Interviewer: Which surface does the binder cover on this target, a DUF86 domain-containing protein from the Patescibacteria group?

Designer: Two short helical stretches and the loop between them, mixing charged and nonpolar side chains. Every structure and binding outcome here comes from prediction, not measurement.

Interviewer: The target sequence is: MKKDVFVFFEHILDSIEKVEQYLAGKKKDEFVSSDILQDALVRRLEIIGEATRNIPESARIRYPNVPWQDISDMRNKLIHEYFIVDLDVVWNVIETDLPVLKRQILEILRAERTT

The starting antibody Fv, numbered sequentially along each chain, is: VH: QVQLTESGPGLVAPSQSLSITCTVSGFSLTKHAVHWVRQPPGKGLEWLVVILDDDDEEYNSALKSRLSISKDNSKSQVFLKMNSLQTDDTAMYYCARLFDSHYWGQGTTLTVSS VL: DIELTQSPATLSVTPGDSVSLSCRASQSIINRLHWYQQKSHESPRLLIKYAKKLESGIPSRFSGSGSGTDFTLSINSVETEDFGMYFCQQFGQLPSTFGGGTKLEIK

A model of the two together, with the target as the first chain:
Amino acid sequence: MKKDVFVFFEHILDSIEKVEQYLAGKKKDEFVSSDILQDALVRRLEIIGEATRNIPESARIRYPNVPWQDISDMRNKLIHEYFIVDLDVVWNVIETDLPVLKRQILEILRAERTT
Amino acid sequence: QVQLTESGPGLVAPSQSLSITCTVSGFSLTKHAVHWVRQPPGKGLEWLVVILDDDDEEYNSALKSRLSISKDNSKSQVFLKMNSLQTDDTAMYYCARLFDSHYWGQGTTLTVSS
Amino acid sequence: DIELTQSPATLSVTPGDSVSLSCRASQSIINRLHWYQQKSHESPRLLIKYAKKLESGIPSRFSGSGSGTDFTLSINSVETEDFGMYFCQQFGQLPSTFGGGTKLEIK
Repeated sequence: MKKDVFVFFEHILDSIEKVEQYLAGKKKDEFVSSDILQDALVRRLEIIGEATRNIPESARIRYPNVPWQDISDMRNKLIHEYFIVDLDVVWNVIETDLPVLKRQILEILRAERTT
Repeated sequence: QVQLTESGPGLVAPSQSLSITCTVSGFSLTKHAVHWVRQPPGKGLEWLVVILDDDDEEYNSALKSRLSISKDNSKSQVFLKMNSLQTDDTAMYYCARLFDSHYWGQGTTLTVSS
Repeated sequence: DIELTQSPATLSVTPGDSVSLSCRASQSIINRLHWYQQKSHESPRLLIKYAKKLESGIPSRFSGSGSGTDFTLSINSVETEDFGMYFCQQFGQLPSTFGGGTKLEIK
């Protein structure tokens, strides 16, 4: 795997870590009541989707358990009709999907370092 | 706009070699794999070979001894070669992107006949 | 190599009927399966990607289901333009492979 591909993995990891920082010590009620927090988290999820679109097909083949297409289509997943953000979907992605993705990215980076 | 265009010899005699070029536009060969697929008349699709963005290659196991693929990233071209042609190699030959994004060329017909 | 088995080989129907086409993989490919339509003298046309995702511009009467080894393409209320060949493709493992196809024809 080419080293310039690692930049996109690092961007994904950085954005996941920023989501964790933004939510440190906060509950869903605080997220739902804060427009600023909502905007920051949605932006981070969109950045993750865009970085994923730049990951080459050879890497996707090597790590087939990562839901590459779902991640790259993140913007479409978060927004309802009339451009309304679905706060329940955003929260669910952060709470359940991002921890799994973080682990997967760390494993990829570790595995590719030995080769 | 993504495009793939095949160009080949059309008619080739048995035992000769096939050389087909896929010219691509609208994307980089350093970011996307290009596949070759063929379809004999009236039959199904047969995947032949891929050249990946990182230059790895993978071949149809039954045809591996007769196939080779290469590319020139700066010319946006992918090259398919097949040796020892026989009449059952007569088919439409396509180049395509087939993983996440899907684009097919219009295909080029190869007829293998005396 | 992963074999894909499509059934039935031919399906004869009247416009307005609803149909299901099967594709079975010889081992799990998770959701790494695409469905294509091909009409005479045309390149294949992507219908469904990742087993279930409808491609942009494809009518909503098409849908995909399944995961692992068993996959289904469904067409709700077949229209005359839907007759032709249907292929599944796996890309969960190289070499990539296609199923043998199902011909959807007018009864």

Take asparagine in place of heavy Asp53, with glutamate in place of both heavy Asp56 and Asp100. Is that deleterious to binding?

Designer: Asp53 touches target Pro56 and hydrogen-bonds to Ser58; the others form salt bridges with Arg62 and Arg60, respectively. Yes, it is predicted to be deleterious. No reliable pose emerges, so these polar contacts may depend on precise geometry.

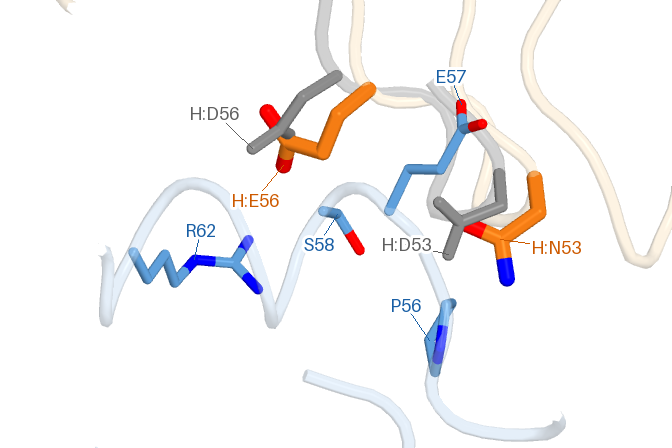
Asparagine at heavy 53 and glutamate at heavy 56, overlaid on the earlier pose near Ser58 and Arg62, with old side chains gray, new ones orange and the target blue. Only one of the repeated predictions is pictured each time, with dashes for its possible hydrogen bonds; some don't hold up in repeat predictions, and the text doesn't count them.

Interviewer: Does lysine in place of heavy Phe99, with serine in place of light Lys49, improve binding?

Designer: Phe99 rests against target Glu57 and Ile61; framework Lys49 has no lasting contact. No, predicted binding worsens, and the pose is uncertain. Losing the ring is the likelier cause.

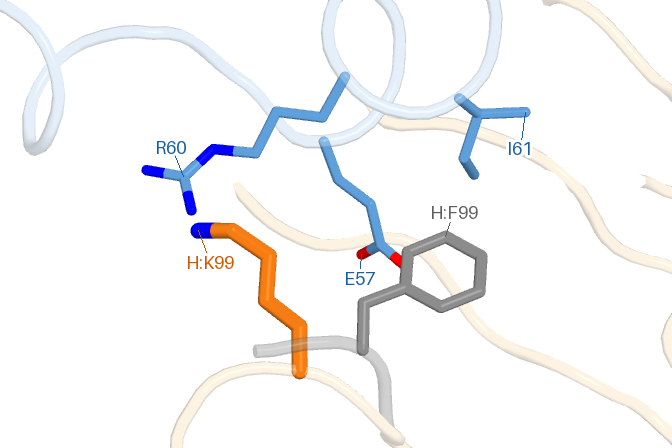
Lysine at heavy 99, with target Glu57, Arg60 and Ile61.

Interviewer: Is phenylalanine in place of light Arg32 a downgrade?

Designer: Arg32 hydrogen-bonds to the target backbone at Pro64 and Val66. Yes, a predicted downgrade, with no dependable pose. A nonpolar ring may suit that exposed backbone poorly.

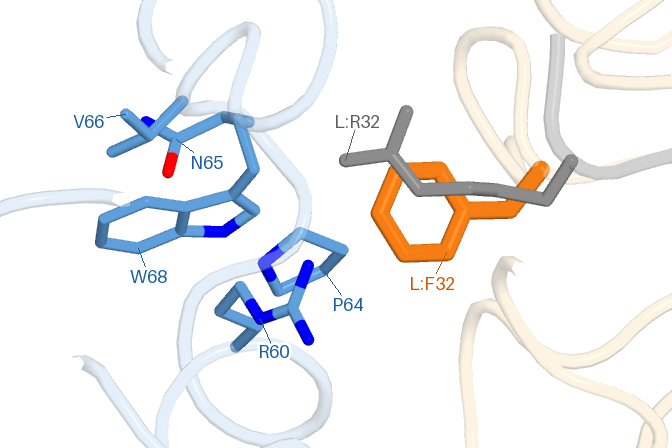
Phenylalanine at light 32, with target Pro64, Asn65 and Val66.

Interviewer: Could tyrosine in place of heavy Ala33, with asparagine in place of light Ile30, weaken the interaction?

Designer: Ala33's backbone hydrogen-bonds to target Glu57, and Ile30 grazes Asn65. Yes, weakening is expected. The placement is unresolved, though tyrosine could be too bulky so near Glu57.

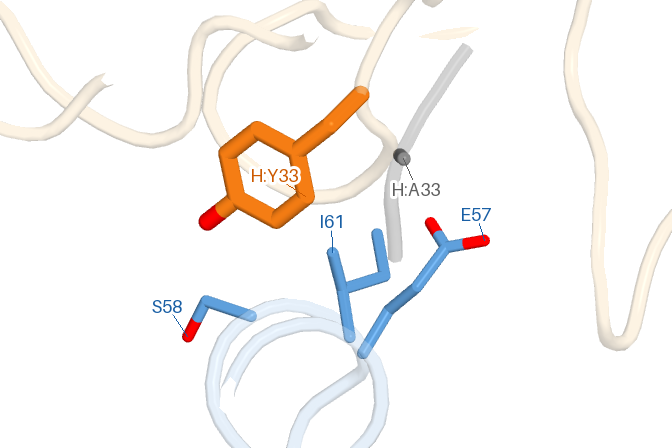
Tyrosine at heavy 33, with target Glu57, Ser58 and Ile61.

Interviewer: How would you tag asparagine in place of light Arg32: better, worse or a tie?

Designer: This again removes the arginine bonded to target Pro64 and Val66. Better, by prediction, and it becomes the working design. Asn32 only brushes Pro64, and heavy Asp53 now lies near the like-charged Glu57. Those contacts don't explain the gain; perhaps a compact polar residue fits more easily than arginine or phenylalanine.

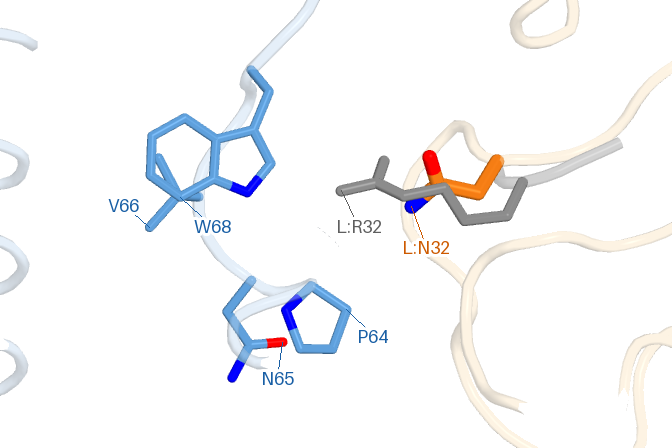
Asparagine at light 32, with target Pro64, Asn65 and Val66.

Interviewer: Is asparagine in place of heavy Asp54, with tyrosine in place of heavy Phe99, deleterious?

Designer: Asp54 hydrogen-bonds and packs against target Ser58 and pairs with Arg62; Phe99 covers Glu57 and Ile61. No, the prediction is favorable, and both carry forward. Asn54 retains only the packing, Tyr99 adds Arg60, and heavy Asp53 now touches Glu57. Tyrosine's polar tip may suit this partly charged patch, though the replacements come together.

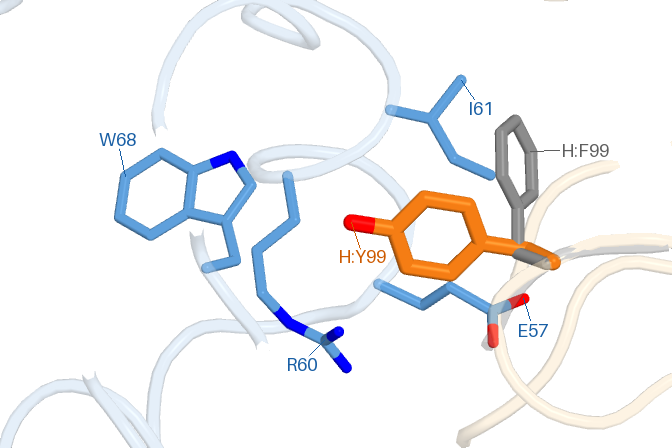
Tyrosine at heavy 99 near target Glu57, Arg60 and Ile61, with the old binder overlaid on the new pose.

Interviewer: Does glutamate in place of heavy Asp100, with tryptophan in place of light Asn31, improve binding?

Designer: Asp100 by now just skims target Gln69, and Asn31 has no stable partner. Yes, predicted binding improves, and both join the working design. Trp31 lies across Asn65, Val66 and Pro67, while Glu100 lightly touches Arg60 and Gln69. A broad ring covering the loop plausibly helps, though its share isn't isolated.

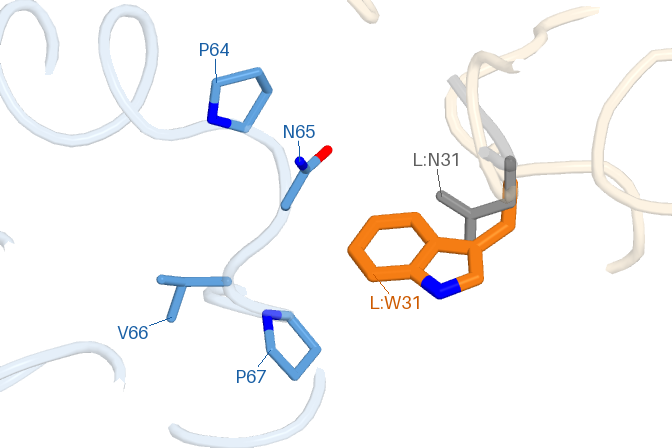
Tryptophan at light 31, with target Asn65, Val66 and Pro67.

Interviewer: Should aspartate in place of heavy Asn54 count as a downgrade?

Designer: Asn54 sits against target Ser58. No, it is essentially a lateral move in the predictions, so asparagine stays. Aspartate touches Ser58 without recovering its salt bridge, and light Trp31 loses Val66. Charge seems unimportant here, suggesting Tyr99 drives the earlier paired gain.

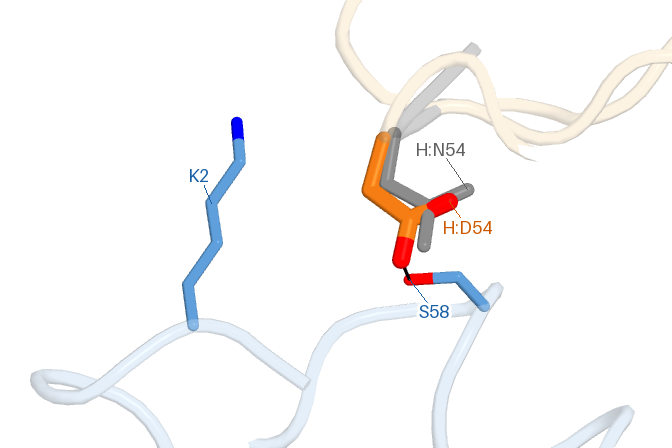
Aspartate at heavy 54, with target Lys2 and Ser58.

Interviewer: Could tryptophan in place of heavy Tyr99, with serine in place of heavy Glu100, weaken the interaction?

Designer: Tyr99 spans target Glu57, Arg60 and Ile61; Glu100 brushes Arg60 and Gln69. Yes, the modelled weakening is large, and no trustworthy pose remains. The bigger ring may not fit, or the acid near Arg60 may be missed.

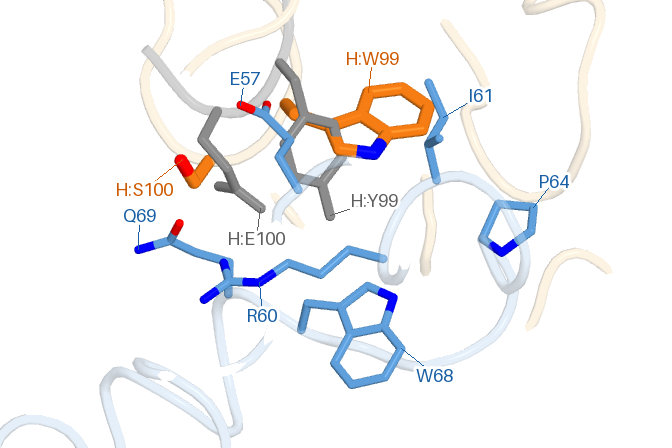
Tryptophan at heavy 99 and serine at heavy 100, with target Glu57, Arg60, Ile61 and Gln69.

Interviewer: Tag this mutant: glycine in place of heavy Ala33, valine in place of light Ile29 and glutamine in place of light Ile30.

Designer: Ala33 bonds to target Glu57, Ile29 has no regular contact, and Ile30 leans on Asn65. A predicted tie, so none is kept. The replacements preserve that pattern, which may be why, although heavy His32 stops packing against Glu57 and light Asn32 loses Pro64 and Asn65.

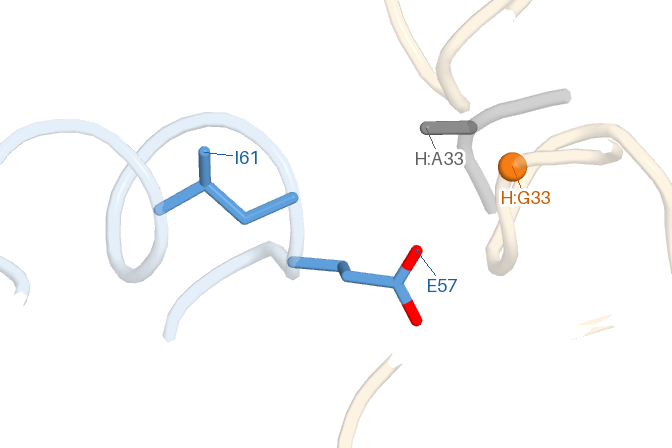
Glycine at heavy 33, with target Glu57 and Ile61.

Interviewer: Is aspartate in place of heavy Tyr99, with arginine in place of light Ile30, deleterious?

Designer: Tyr99 covers target Glu57, Arg60 and Ile61, and Ile30 meets Asn65. Yes, severely so in the prediction. Arg30 still reaches Asn65, but Asp99 gives up the ring's packing and puts negative charge beside Glu57. That glutamate loses its hydrogen bonds to heavy His32 and Ala33, gaining one to heavy His35. Repulsion and lost packing are the likely causes.

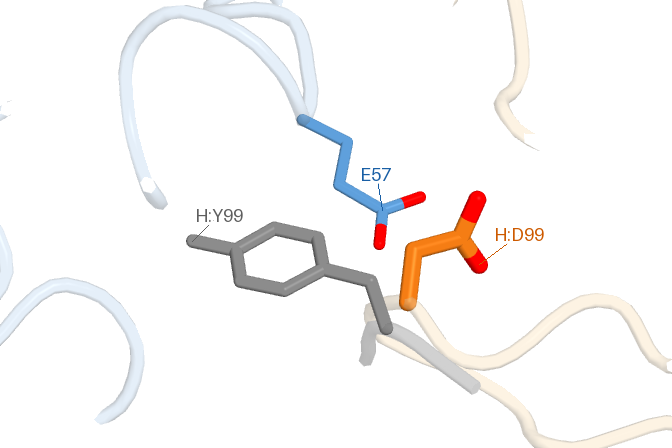
Aspartate at heavy 99 near target Glu57, with the old binder overlaid on the new pose.

Interviewer: Does arginine in place of heavy Leu52, with glutamine in place of heavy Asp56, improve binding?

Designer: Leu52 rests on target Ser58, and Asp56 pairs with Arg62. No, computed binding is far worse, without a credible pose. Adding positive charge while removing an acid probably sits badly near Arg62.

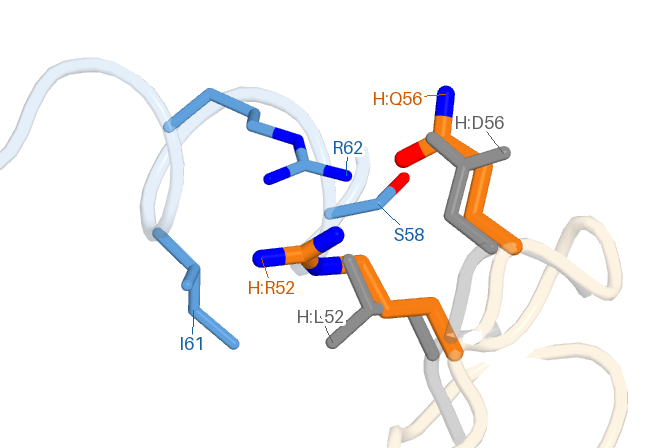
Arginine at heavy 52 and glutamine at heavy 56, overlaid on the earlier pose near target Ser58, Ile61 and Arg62.

Interviewer: Is glycine in place of heavy Ala33, on its own, a downgrade?

Designer: Alanine holds target Glu57 through its backbone. No, the predictions are about level, and alanine stays. Glycine keeps that bond, which needs no side chain. Heavy His32 and light Asn32 shed the same contacts as in the previous glycine mutant, apparently at little cost.

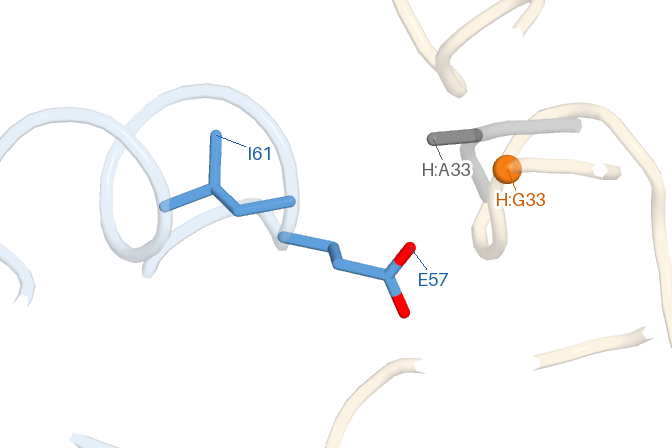
Glycine as the sole replacement at heavy 33, with target Glu57 and Ile61.

Interviewer: Could leucine in place of light Gly92 weaken the interaction?

Designer: Gly92 scarcely reaches target Pro64. Yes, it is expected to weaken it. Leucine packs against Pro64, but heavy His32 and Asp53 lose packing with Glu57, and light Trp31 with Val66. The new contact may come at the price of shifting the binder.

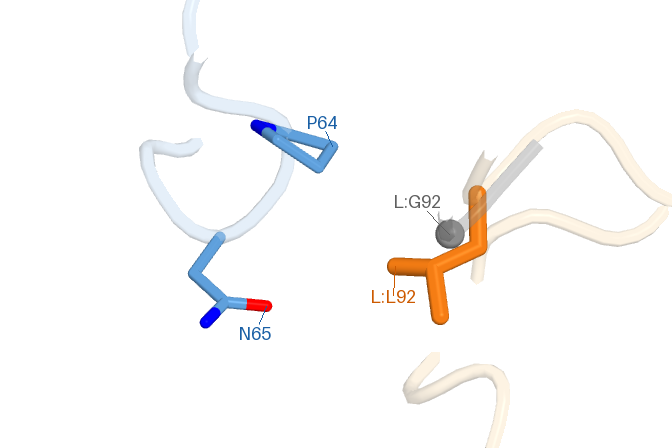
Leucine at light 92, with target Pro64 and Asn65.

Interviewer: Better, worse or tie for isoleucine in place of heavy Leu52, with glycine in place of light Tyr50?

Designer: Leu52 contacts target Ser58, and Tyr50 grazes Gln69. Much worse, by prediction, with no settled pose. Such modest contacts don't explain the size of the drop; either residue may also support its own loop.

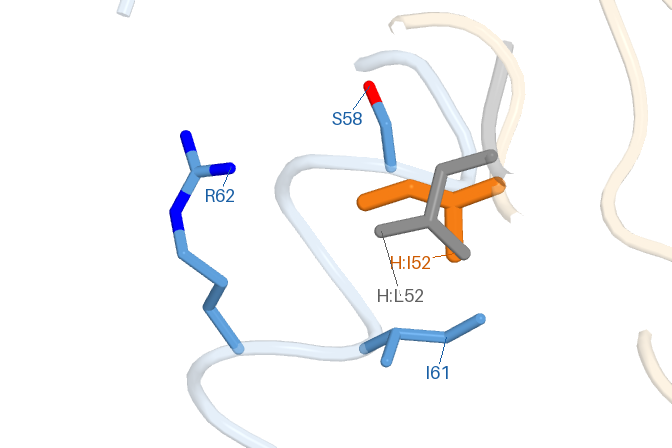
Isoleucine at heavy 52, with target Ser58, Ile61 and Arg62.

Interviewer: Is it deleterious to combine glycine in place of heavy Ala33, leucine in place of light Phe91 and asparagine in place of light Gly92?

Designer: Ala33 bonds to target Glu57; the other two lightly touch Pro64. No, it is predicted to be advantageous, and all three are kept. Gly33 retains the bond, Leu91 makes no steady contact, and Asn92 packs against Pro64. Light Asn32 loses packing there, as do heavy His32 and Asp53 at Glu57. Since glycine alone is neutral, the light pair probably matters, but Leu92 also reaches Pro64, so that contact alone isn't the explanation.

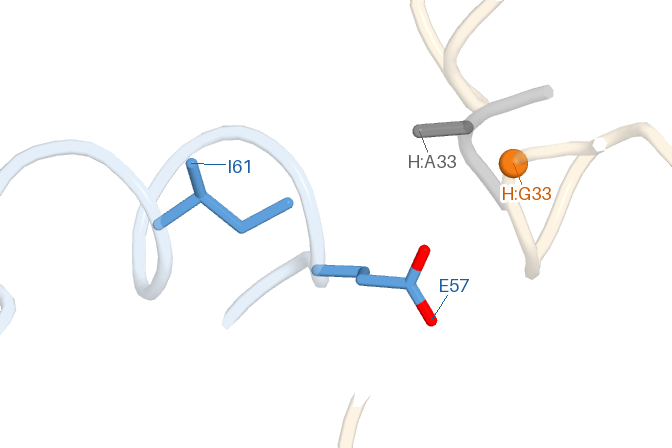
Glycine at heavy 33 in this mutant, with target Glu57 and Ile61.

Interviewer: Which design is best overall?

Designer: That last mutant, predicted to bind far better than the start, with a confidently modelled interface. It carries heavy Gly33, Asn54, Tyr99 and Glu100, and light Trp31, Asn32, Leu91 and Asn92.

Its sequence is: VH: QVQLTESGPGLVAPSQSLSITCTVSGFSLTKHGVHWVRQPPGKGLEWLVVILDNDDEEYNSALKSRLSISKDNSKSQVFLKMNSLQTDDTAMYYCARLYESHYWGQGTTLTVSS VL: DIELTQSPATLSVTPGDSVSLSCRASQSIIWNLHWYQQKSHESPRLLIKYAKKLESGIPSRFSGSGSGTDFTLSINSVETEDFGMYFCQQLNQLPSTFGGGTKLEIK

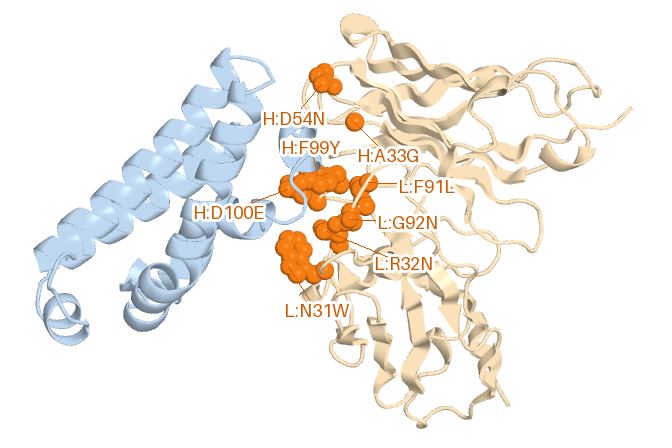
The final complex, with the target pale blue, the binder pale orange and side chains differing from the start as orange spheres.

Interviewer: What does this target want from a binder?

Designer: On the helices, the predictions favor tyrosine at heavy 99 over Glu57, Arg60 and Ile61, and a small residue at heavy 33, whose backbone joins heavy His32 in bonding to Glu57. Heavy Leu52, Asp53 and either asparagine or aspartate at 54 surround Ser58. Heavy Glu100 pairs with Arg60, light Lys53 pairs with Asp70, and light Tyr50 rests on Gln69.

On the loop, they favor tryptophan at light 31 across Asn65 to Pro67, with compact polar asparagines at light 32 and 92 beside Pro64.

They disfavor phenylalanine at light 32 and leucine at light 92. With less certainty, because these replacements come in combinations, they also argue against charge or tryptophan at heavy 99, bulk at heavy 33, and replacing heavy Leu52 or light Tyr50.